# Shaping an antibody against a DUF1330 protein

An antibody that covers charged and greasy side chains together faces an awkward trade. Burying hydrophobic surface is favorable, but taking water away from a charge is costly unless a partner replaces it. The site on this target, a DUF1330 domain-containing protein from Betaproteobacteria, posed that problem across a helical face and the strands beside it.

Target sequence: MSVKIIGLIRLKDPAAFETYRSQVGATVERYRGSIVARGAVDKTWWNELPCAPFEAYVELSFPSAEDADRWATSPEYQALVPVRTAAMDLMLFRVVG

Starting antibody variable domains: VH: EVKLLESGPGLVQPSQTLSLTCTVSGFSLTQYTVSWVRQPPGKGLEWIAAIVFFGSTLYNSALKSRLSINRDTSKSQVFLKMNSLQTEDTAIYFCTRDDDGGGFDYWGPGTMVTVSS VL: DIQMTQSPPSLSASLGDKVTITCQASQDIKNVLAWYQQKPGKAPRQLIRYASKLELGTPSRFSGSGSGRDFSFSISNVASEDIASYYCLQEMKGSTFGAGTKLEIK

Predicted complex (target, then binder):
């Protein structure tokens, strides 16, 4: 059963973000996933889960929750976590549905 | 079907400002980065600038002082300006869809810009 | 800035040959490298992403390899339709094309 992963991004360092975004796609594809959507926040009507503002979102798709877990814990993706942390504050979560 | 189409003035004089438009269809500018690439006659490809899906801009460092890229996402248009044109800016200018490290996967046919007095 | 050194600048091959083009990056770009074919008067066409992954529609006689700083692109069984210029592109930091390789068939 395919699963979605949603990322909500607040940008900290544009140069670090460029480095992260150029590499993350390859890690997702390696584990059978795809980046299926990206978006810029255009308008916020309400923020009633008092979370920090974010300015972008990404959506990944994997064929199964197991594939998504393999990606998230993979050596390839984990190698990007230092540059990701420099680049952004991120909430990344899996949705089933 | 993904398409990109460049439009521009064709012939311009030195010291003037180049204004190019890339009109896209089949994808949203809020989902993909768009890059501009140029090619002088008989020469290789040179990346010039990009506008990332959330609006951040990137520039070739050698050209940055003369460049401005922006967009109108509601019209599916990306705009490139280049100031202080010189004859060596004569080139075919392409816009291309940038897959964020996965390469430039769709290209417009290009528009020729000749800088001549 | 990252420089890409592509060689050779030109190649002449017979039909059926295997040819190889190389690109060297001035610093580590991992696998963030693409290969392009450009026929005269046309826009470039992407053949390969991530150094070795063929784009949909790229014939299997095209291949790419390498990581880090040293990359290779090969055409097996060169055909007349392969007459073109070929370019590498790095996207690790900004974007930089190699100078290109012109392939001719003798």

Residues are numbered sequentially along each chain, without an antibody numbering scheme. Every structure and binding outcome here was computed, and none was measured.

At the start, heavy-chain loops lay against the target's hydrophobic L11 and F17 and its two arginines, R21 and R38. Light-chain loops followed the target helix from S22 to E29. In each round, a script made replacements in the best design so far, called the parent, and the result was compared with that parent.

1. The opening round combined heavy-chain F54→Y / light-chain M92→L. The phenylalanine had rested against the target's L11, F17, A40 and A56, and the methionine against its Q23. The pair was predicted to bind far better and became the parent. Tyrosine kept the contacts with L11 and F17, while leucine stayed on Q23 and made a backbone hydrogen bond to target S22. Light-chain K30 lost its hydrogen bond to Q23. These modest shifts did not explain so large a gain, and neither replacement could be credited alone.

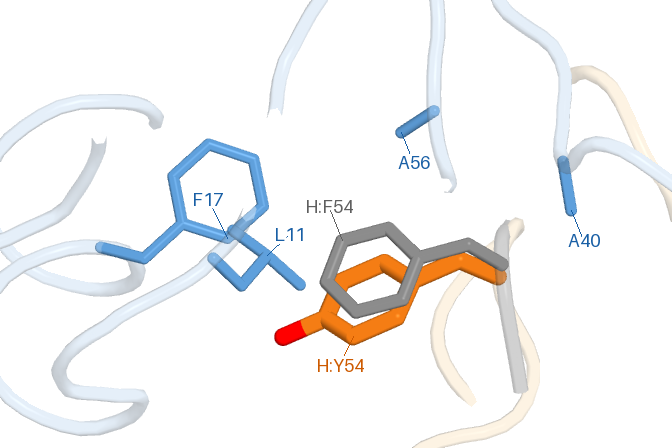
Heavy-chain F54→Y near target L11, F17, A40 and A56, with the old side chain in gray, the new one in orange and target residues in blue. Throughout, dashed lines are the polar contacts of just the one model drawn; a bond that most other predictions lack is treated as absent in the text.

2. Heavy-chain D100→S / light-chain L92→I changed an aspartate that formed salt bridges with target R21 and R38, and the leucine beside target S22 and Q23. The modelled interface deteriorated sharply, so the parent stayed. Serine hydrogen-bonded to R21 but offered no charge to either arginine. Isoleucine remained on Q23, its backbone bond moving to target T19, and light-chain R49 lost a salt bridge to target E29. Removing the acid between two positive charges was the likeliest cause, though isoleucine may have contributed.

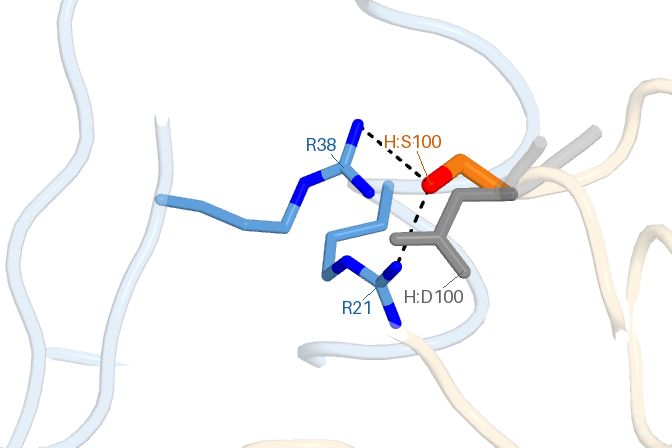
Heavy-chain D100→S with target R21 and R38.

3. Heavy-chain V52→F enlarged a side chain that lay against target R21. This design was predicted to bind worse and was set aside. The ring touched both R21 and target E18, while heavy-chain L58 lost its contact with E18. A bulky group at this spot may have crowded the two charged residues without offering either a polar partner.

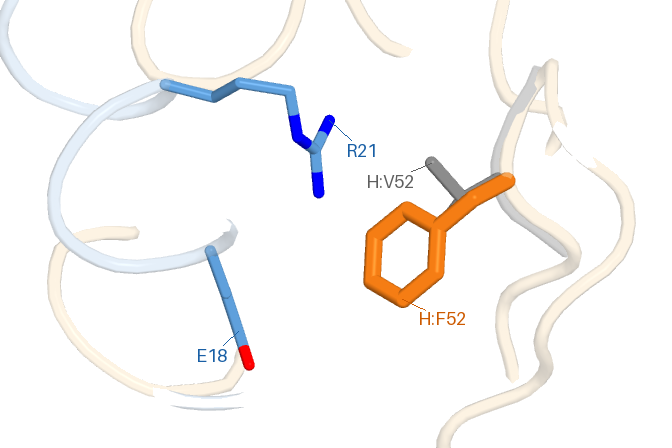
Heavy-chain V52→F beside target E18 and R21.

4. Next came heavy-chain V52→P / G102→K, involving the same valine on target R21 and a glycine with no steady target contact. Together they were predicted to stabilize the complex, and both were carried forward. Proline settled against target E18, and lysine formed a salt bridge with target E29. Neighboring heavy-chain F53 picked up contacts with the target's R21 and A56. A compact, rigid proline may have suited the loop, and the new charge pair may have helped, but their shares could not be separated.

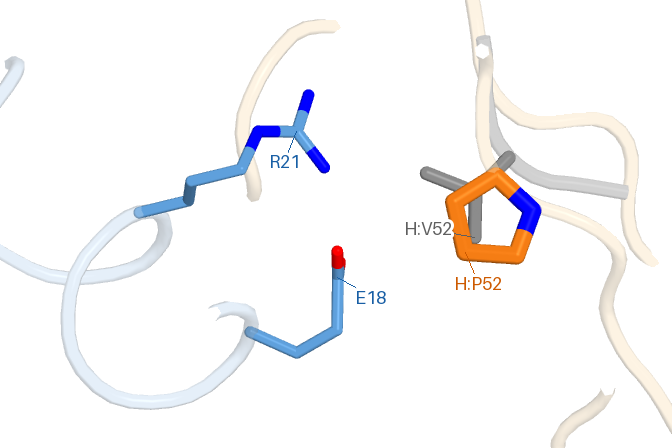
Heavy-chain V52→P beside target E18 and R21.

5. Heavy-chain Y54→F / D100→W altered two polar groups. The tyrosine by now touched target L11, F17 and E18, with hydrogen bonds to E18 and the backbone of target P14. The aspartate still bridged target R21 and R38. The modelled interface deteriorated, and neither replacement was kept. Phenylalanine lost both hydrogen bonds. Tryptophan spread across the target's F17, R21, V24, I35, R38 and V58, but gave up the salt bridges. Broad hydrophobic contact apparently could not make up for the missing polar interactions.

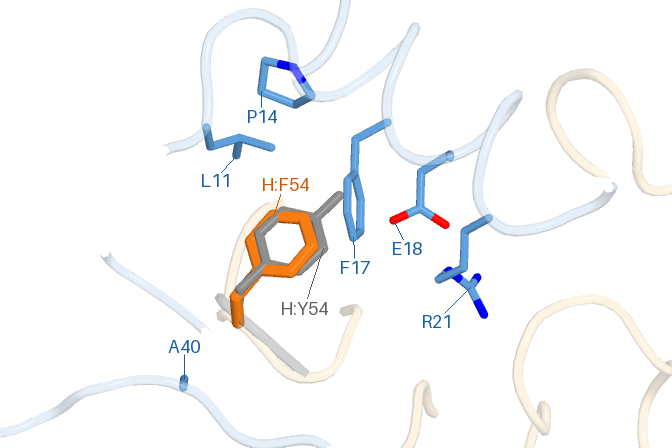
Heavy-chain Y54→F among target L11, P14, F17, E18, R21 and A40.

6. In heavy-chain Y54→F / D100→E, the tyrosine bonded to target P14 and E18 was again exchanged, while the acid between target R21 and R38 grew by one carbon. Predicted binding was worse, leaving the parent in place. Glutamate preserved both salt bridges, and phenylalanine still touched target L11, F17 and E18, though without hydrogen bonds. With the charge pairs intact, suspicion fell on the missing hydroxyl, although the longer acid might also have fitted less well.

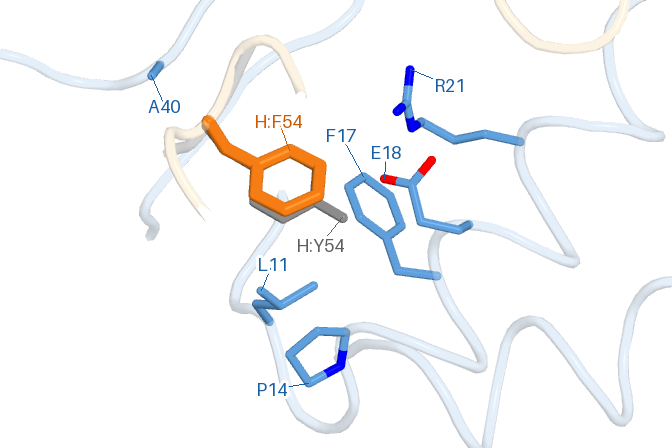
Heavy-chain Y54→F, shown with target L11, P14, F17, E18, R21 and A40.

7. Heavy-chain Q31→E / Y54→F paired the same tyrosine replacement with a change to a glutamine that held target R38 through two hydrogen bonds, one from its backbone and one from its side chain. The combination was predicted to destabilize the complex and was dropped. Glutamate kept only the backbone bond and formed no salt bridge, while phenylalanine again lacked the bonds to target P14 and E18. Three setbacks sharing Y54→F suggested that the hydroxyl mattered, though it was never removed on its own.

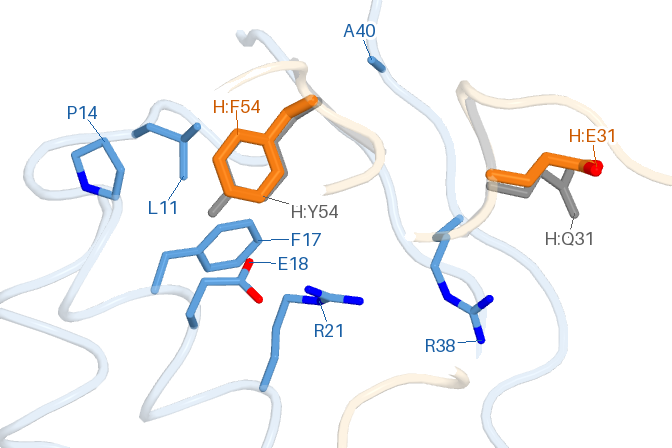
Heavy-chain Q31→E / Y54→F with target L11, P14, F17, E18, R21, R38 and A40.

8. Light-chain E91→Q neutralized a residue whose backbone hydrogen-bonded to target S22. Predicted binding was essentially unchanged, and the parent was retained. Glutamine only grazed S22, and heavy-chain Q31 lost its side-chain bond to target R38. Neither those bonds nor the charge at light-chain position 91 seemed to count for much.

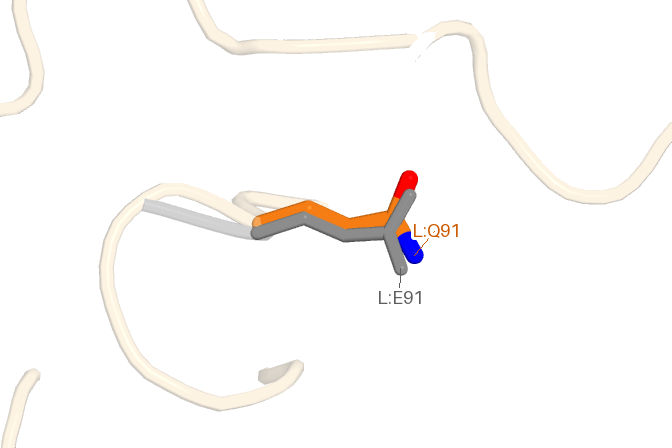
Light-chain E91→Q, with no target residue near enough to be drawn.

9. Heavy-chain P52→R / F53→H replaced the proline on target E18 and a phenylalanine nestled among target F17, R21, R38, G39 and A56. This variant was predicted to bind far worse and went no further. Arginine gained a salt bridge to E18 but brought its positive charge close to R21. Histidine held on to only R38 and G39, and heavy-chain Y54 lost its bond to target P14. Repulsion, crowding and lost hydrophobic packing were all plausible causes.

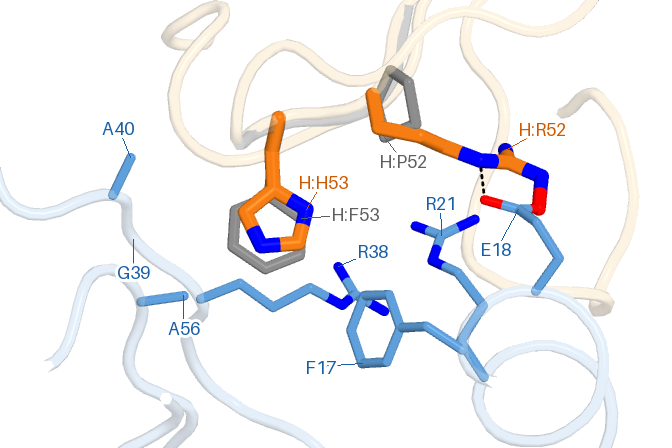
Heavy-chain P52→R / F53→H with target F17, E18, R21, R38, G39, A40 and A56.

10. Heavy-chain T33→D / light-chain E91→Q changed a threonine that only brushed target E18 and R21, along with the glutamate whose backbone bonded to target S22. The modelled interface improved, making this the new parent. Aspartate formed a salt bridge with R21, despite sitting near the negative E18, while glutamine again made little contact. Heavy-chain T30 and F53 both reached target A40, and heavy-chain Y54 lost its P14 bond but kept the one to E18. Since E91→Q alone had made no clear difference, the aspartate probably supplied the gain.

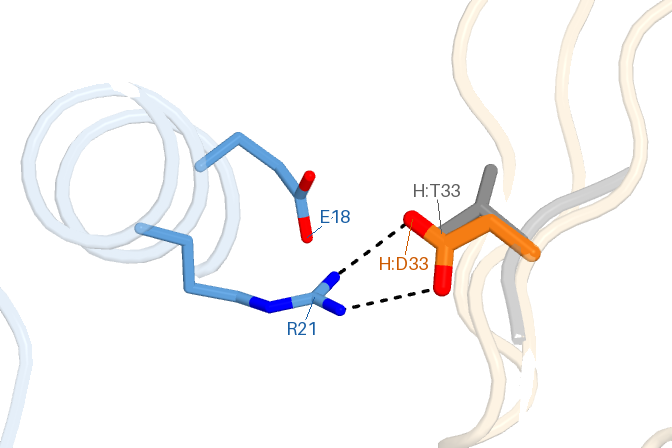
Heavy-chain T33→D next to target E18 and R21.

11. Heavy-chain Y32→D put an acid in place of a tyrosine that had scarcely reached target R38. The modelled interface held level, and the replacement was not adopted. Aspartate did form a salt bridge with R38. That arginine already had heavy-chain D99 and D100 as partners, however, so a further acid may have had little to add.

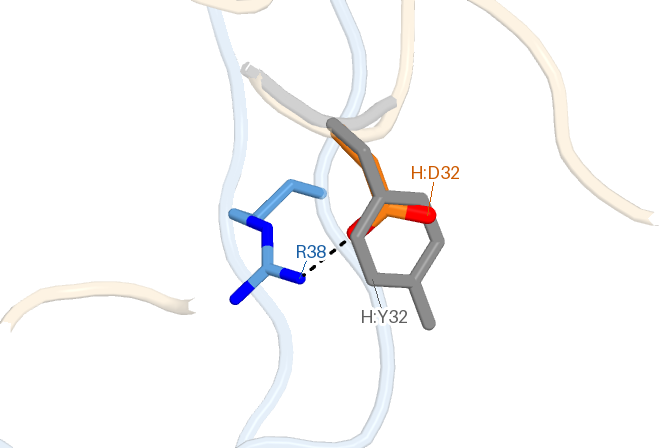
Heavy-chain Y32→D near target R38.

12. Light-chain V32→T / K53→N involved a valine resting on target S22 and a lysine paired with target E29. The design was predicted to bind about as well as the parent, which stayed. Threonine touched S22 and target Q23, and asparagine hydrogen-bonded to E29. The salt bridges to E29 from both light-chain K53 and heavy-chain K102 disappeared. This hinted that the two were dispensable, perhaps because light-chain R49 could also pair with E29, although threonine might have offset a loss.

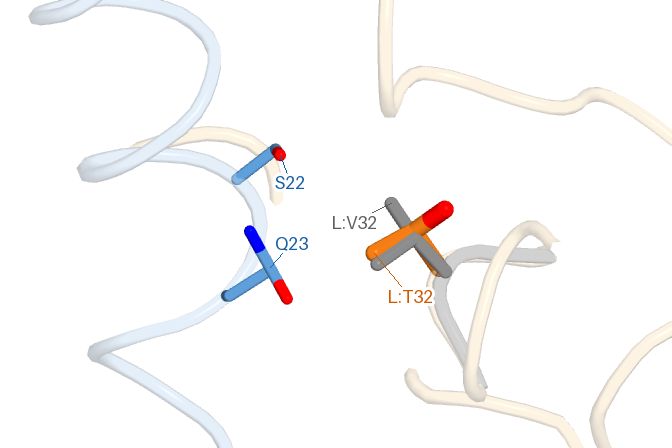
Light-chain V32→T beside target S22 and Q23.

13. Heavy-chain Y54→D / D99→E exchanged the tyrosine on target L11, F17 and E18, and lengthened an aspartate paired with target R38. They were predicted to destabilize the complex severely, and both were discarded. The new aspartate touched only L11, and the glutamate lost the salt bridge. Swapping a ring for a charge on a hydrophobic patch was probably costly. The result at heavy-chain position 99 also showed that keeping a charge need not preserve its pairing.

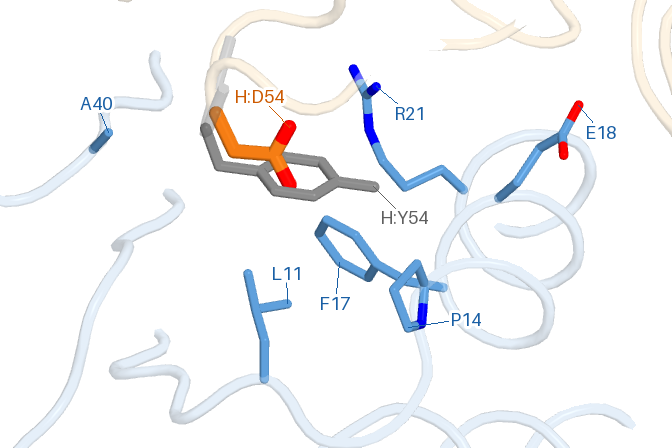
Heavy-chain Y54→D among target L11, P14, F17, E18, R21 and A40.

14. Light-chain K93→R swapped one basic residue for another where the lysine had made only glancing contact with target T19. No real change in binding was predicted, so the parent stood. Arginine was just as loosely engaged, suggesting that this position contributed little with either side chain.

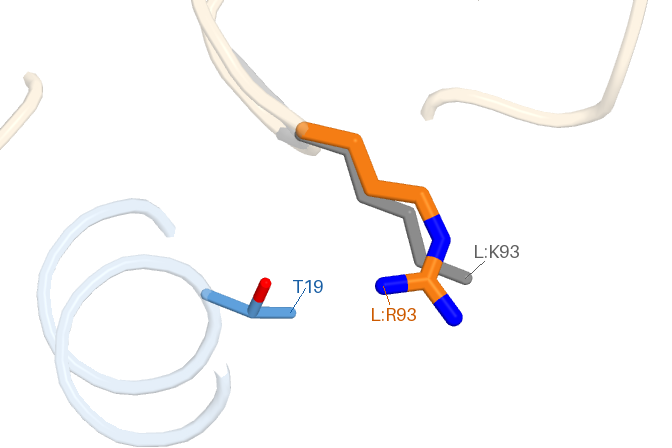
Light-chain K93→R near target T19.

15. Heavy-chain L58→F introduced a ring where leucine had leaned on target E18. The modelled interface improved, and the replacement was kept. Phenylalanine maintained that contact and extended over target P14 and A15. As the only change in this round, it earned the credit, most likely by covering the small nonpolar residues at the start of the helix.

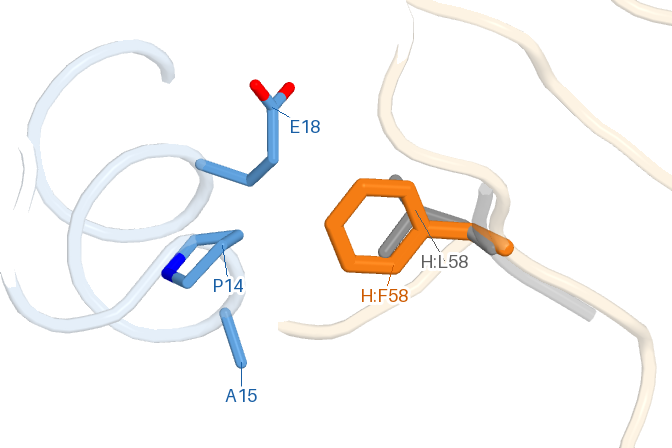
Heavy-chain L58→F against target P14, A15 and E18.

The design from round 15 was the best overall. It carried heavy-chain T33→D / V52→P / F54→Y / L58→F / G102→K and light-chain E91→Q / M92→L. It was predicted to bind far better than the starting antibody, with a confidently modelled interface.

Final sequences: VH: EVKLLESGPGLVQPSQTLSLTCTVSGFSLTQYDVSWVRQPPGKGLEWIAAIPFYGSTFYNSALKSRLSINRDTSKSQVFLKMNSLQTEDTAIYFCTRDDDGKGFDYWGPGTMVTVSS VL: DIQMTQSPPSLSASLGDKVTITCQASQDIKNVLAWYQQKPGKAPRQLIRYASKLELGTPSRFSGSGSGRDFSFSISNVASEDIASYYCLQQLKGSTFGAGTKLEIK

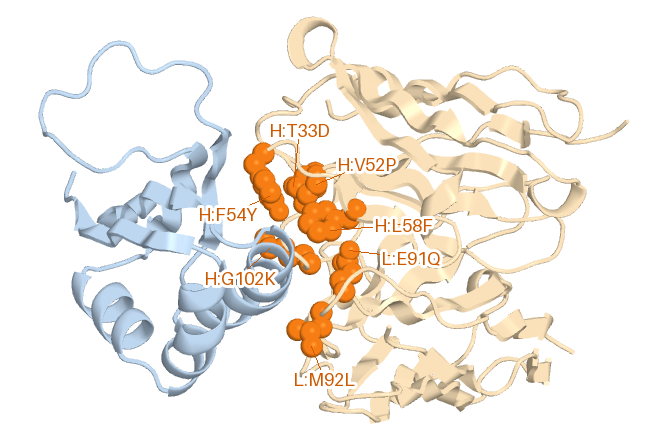
The whole final complex, with the target in pale blue, the antibody in pale orange and side chains that differ from the start as orange spheres.

For this target, the predictions favored aromatic packing alongside well-placed acids. Heavy-chain F53 and Y54 covered the patch around target F17, with the tyrosine also reaching L11 and bonding to E18, while heavy-chain F58 covered target P14 and A15. Aspartates at heavy-chain positions 33, 99 and 100 answered target R21 and R38, and heavy-chain position 52 appeared to suit a compact residue such as proline. Along the rest of the helix, light-chain L92 lay on target T19 and Q23, light-chain Y50 covered target G25 and A26, and basic residues met target E29.

The predictions argued against bulk or positive charge at heavy-chain position 52, smaller polar residues at 53 and 54, loss of the Y54 hydroxyl, and removing or lengthening the acids at 99 and 100, though most of that evidence came from paired replacements. They showed little reward for adding salt bridges to a target charge that already had partners.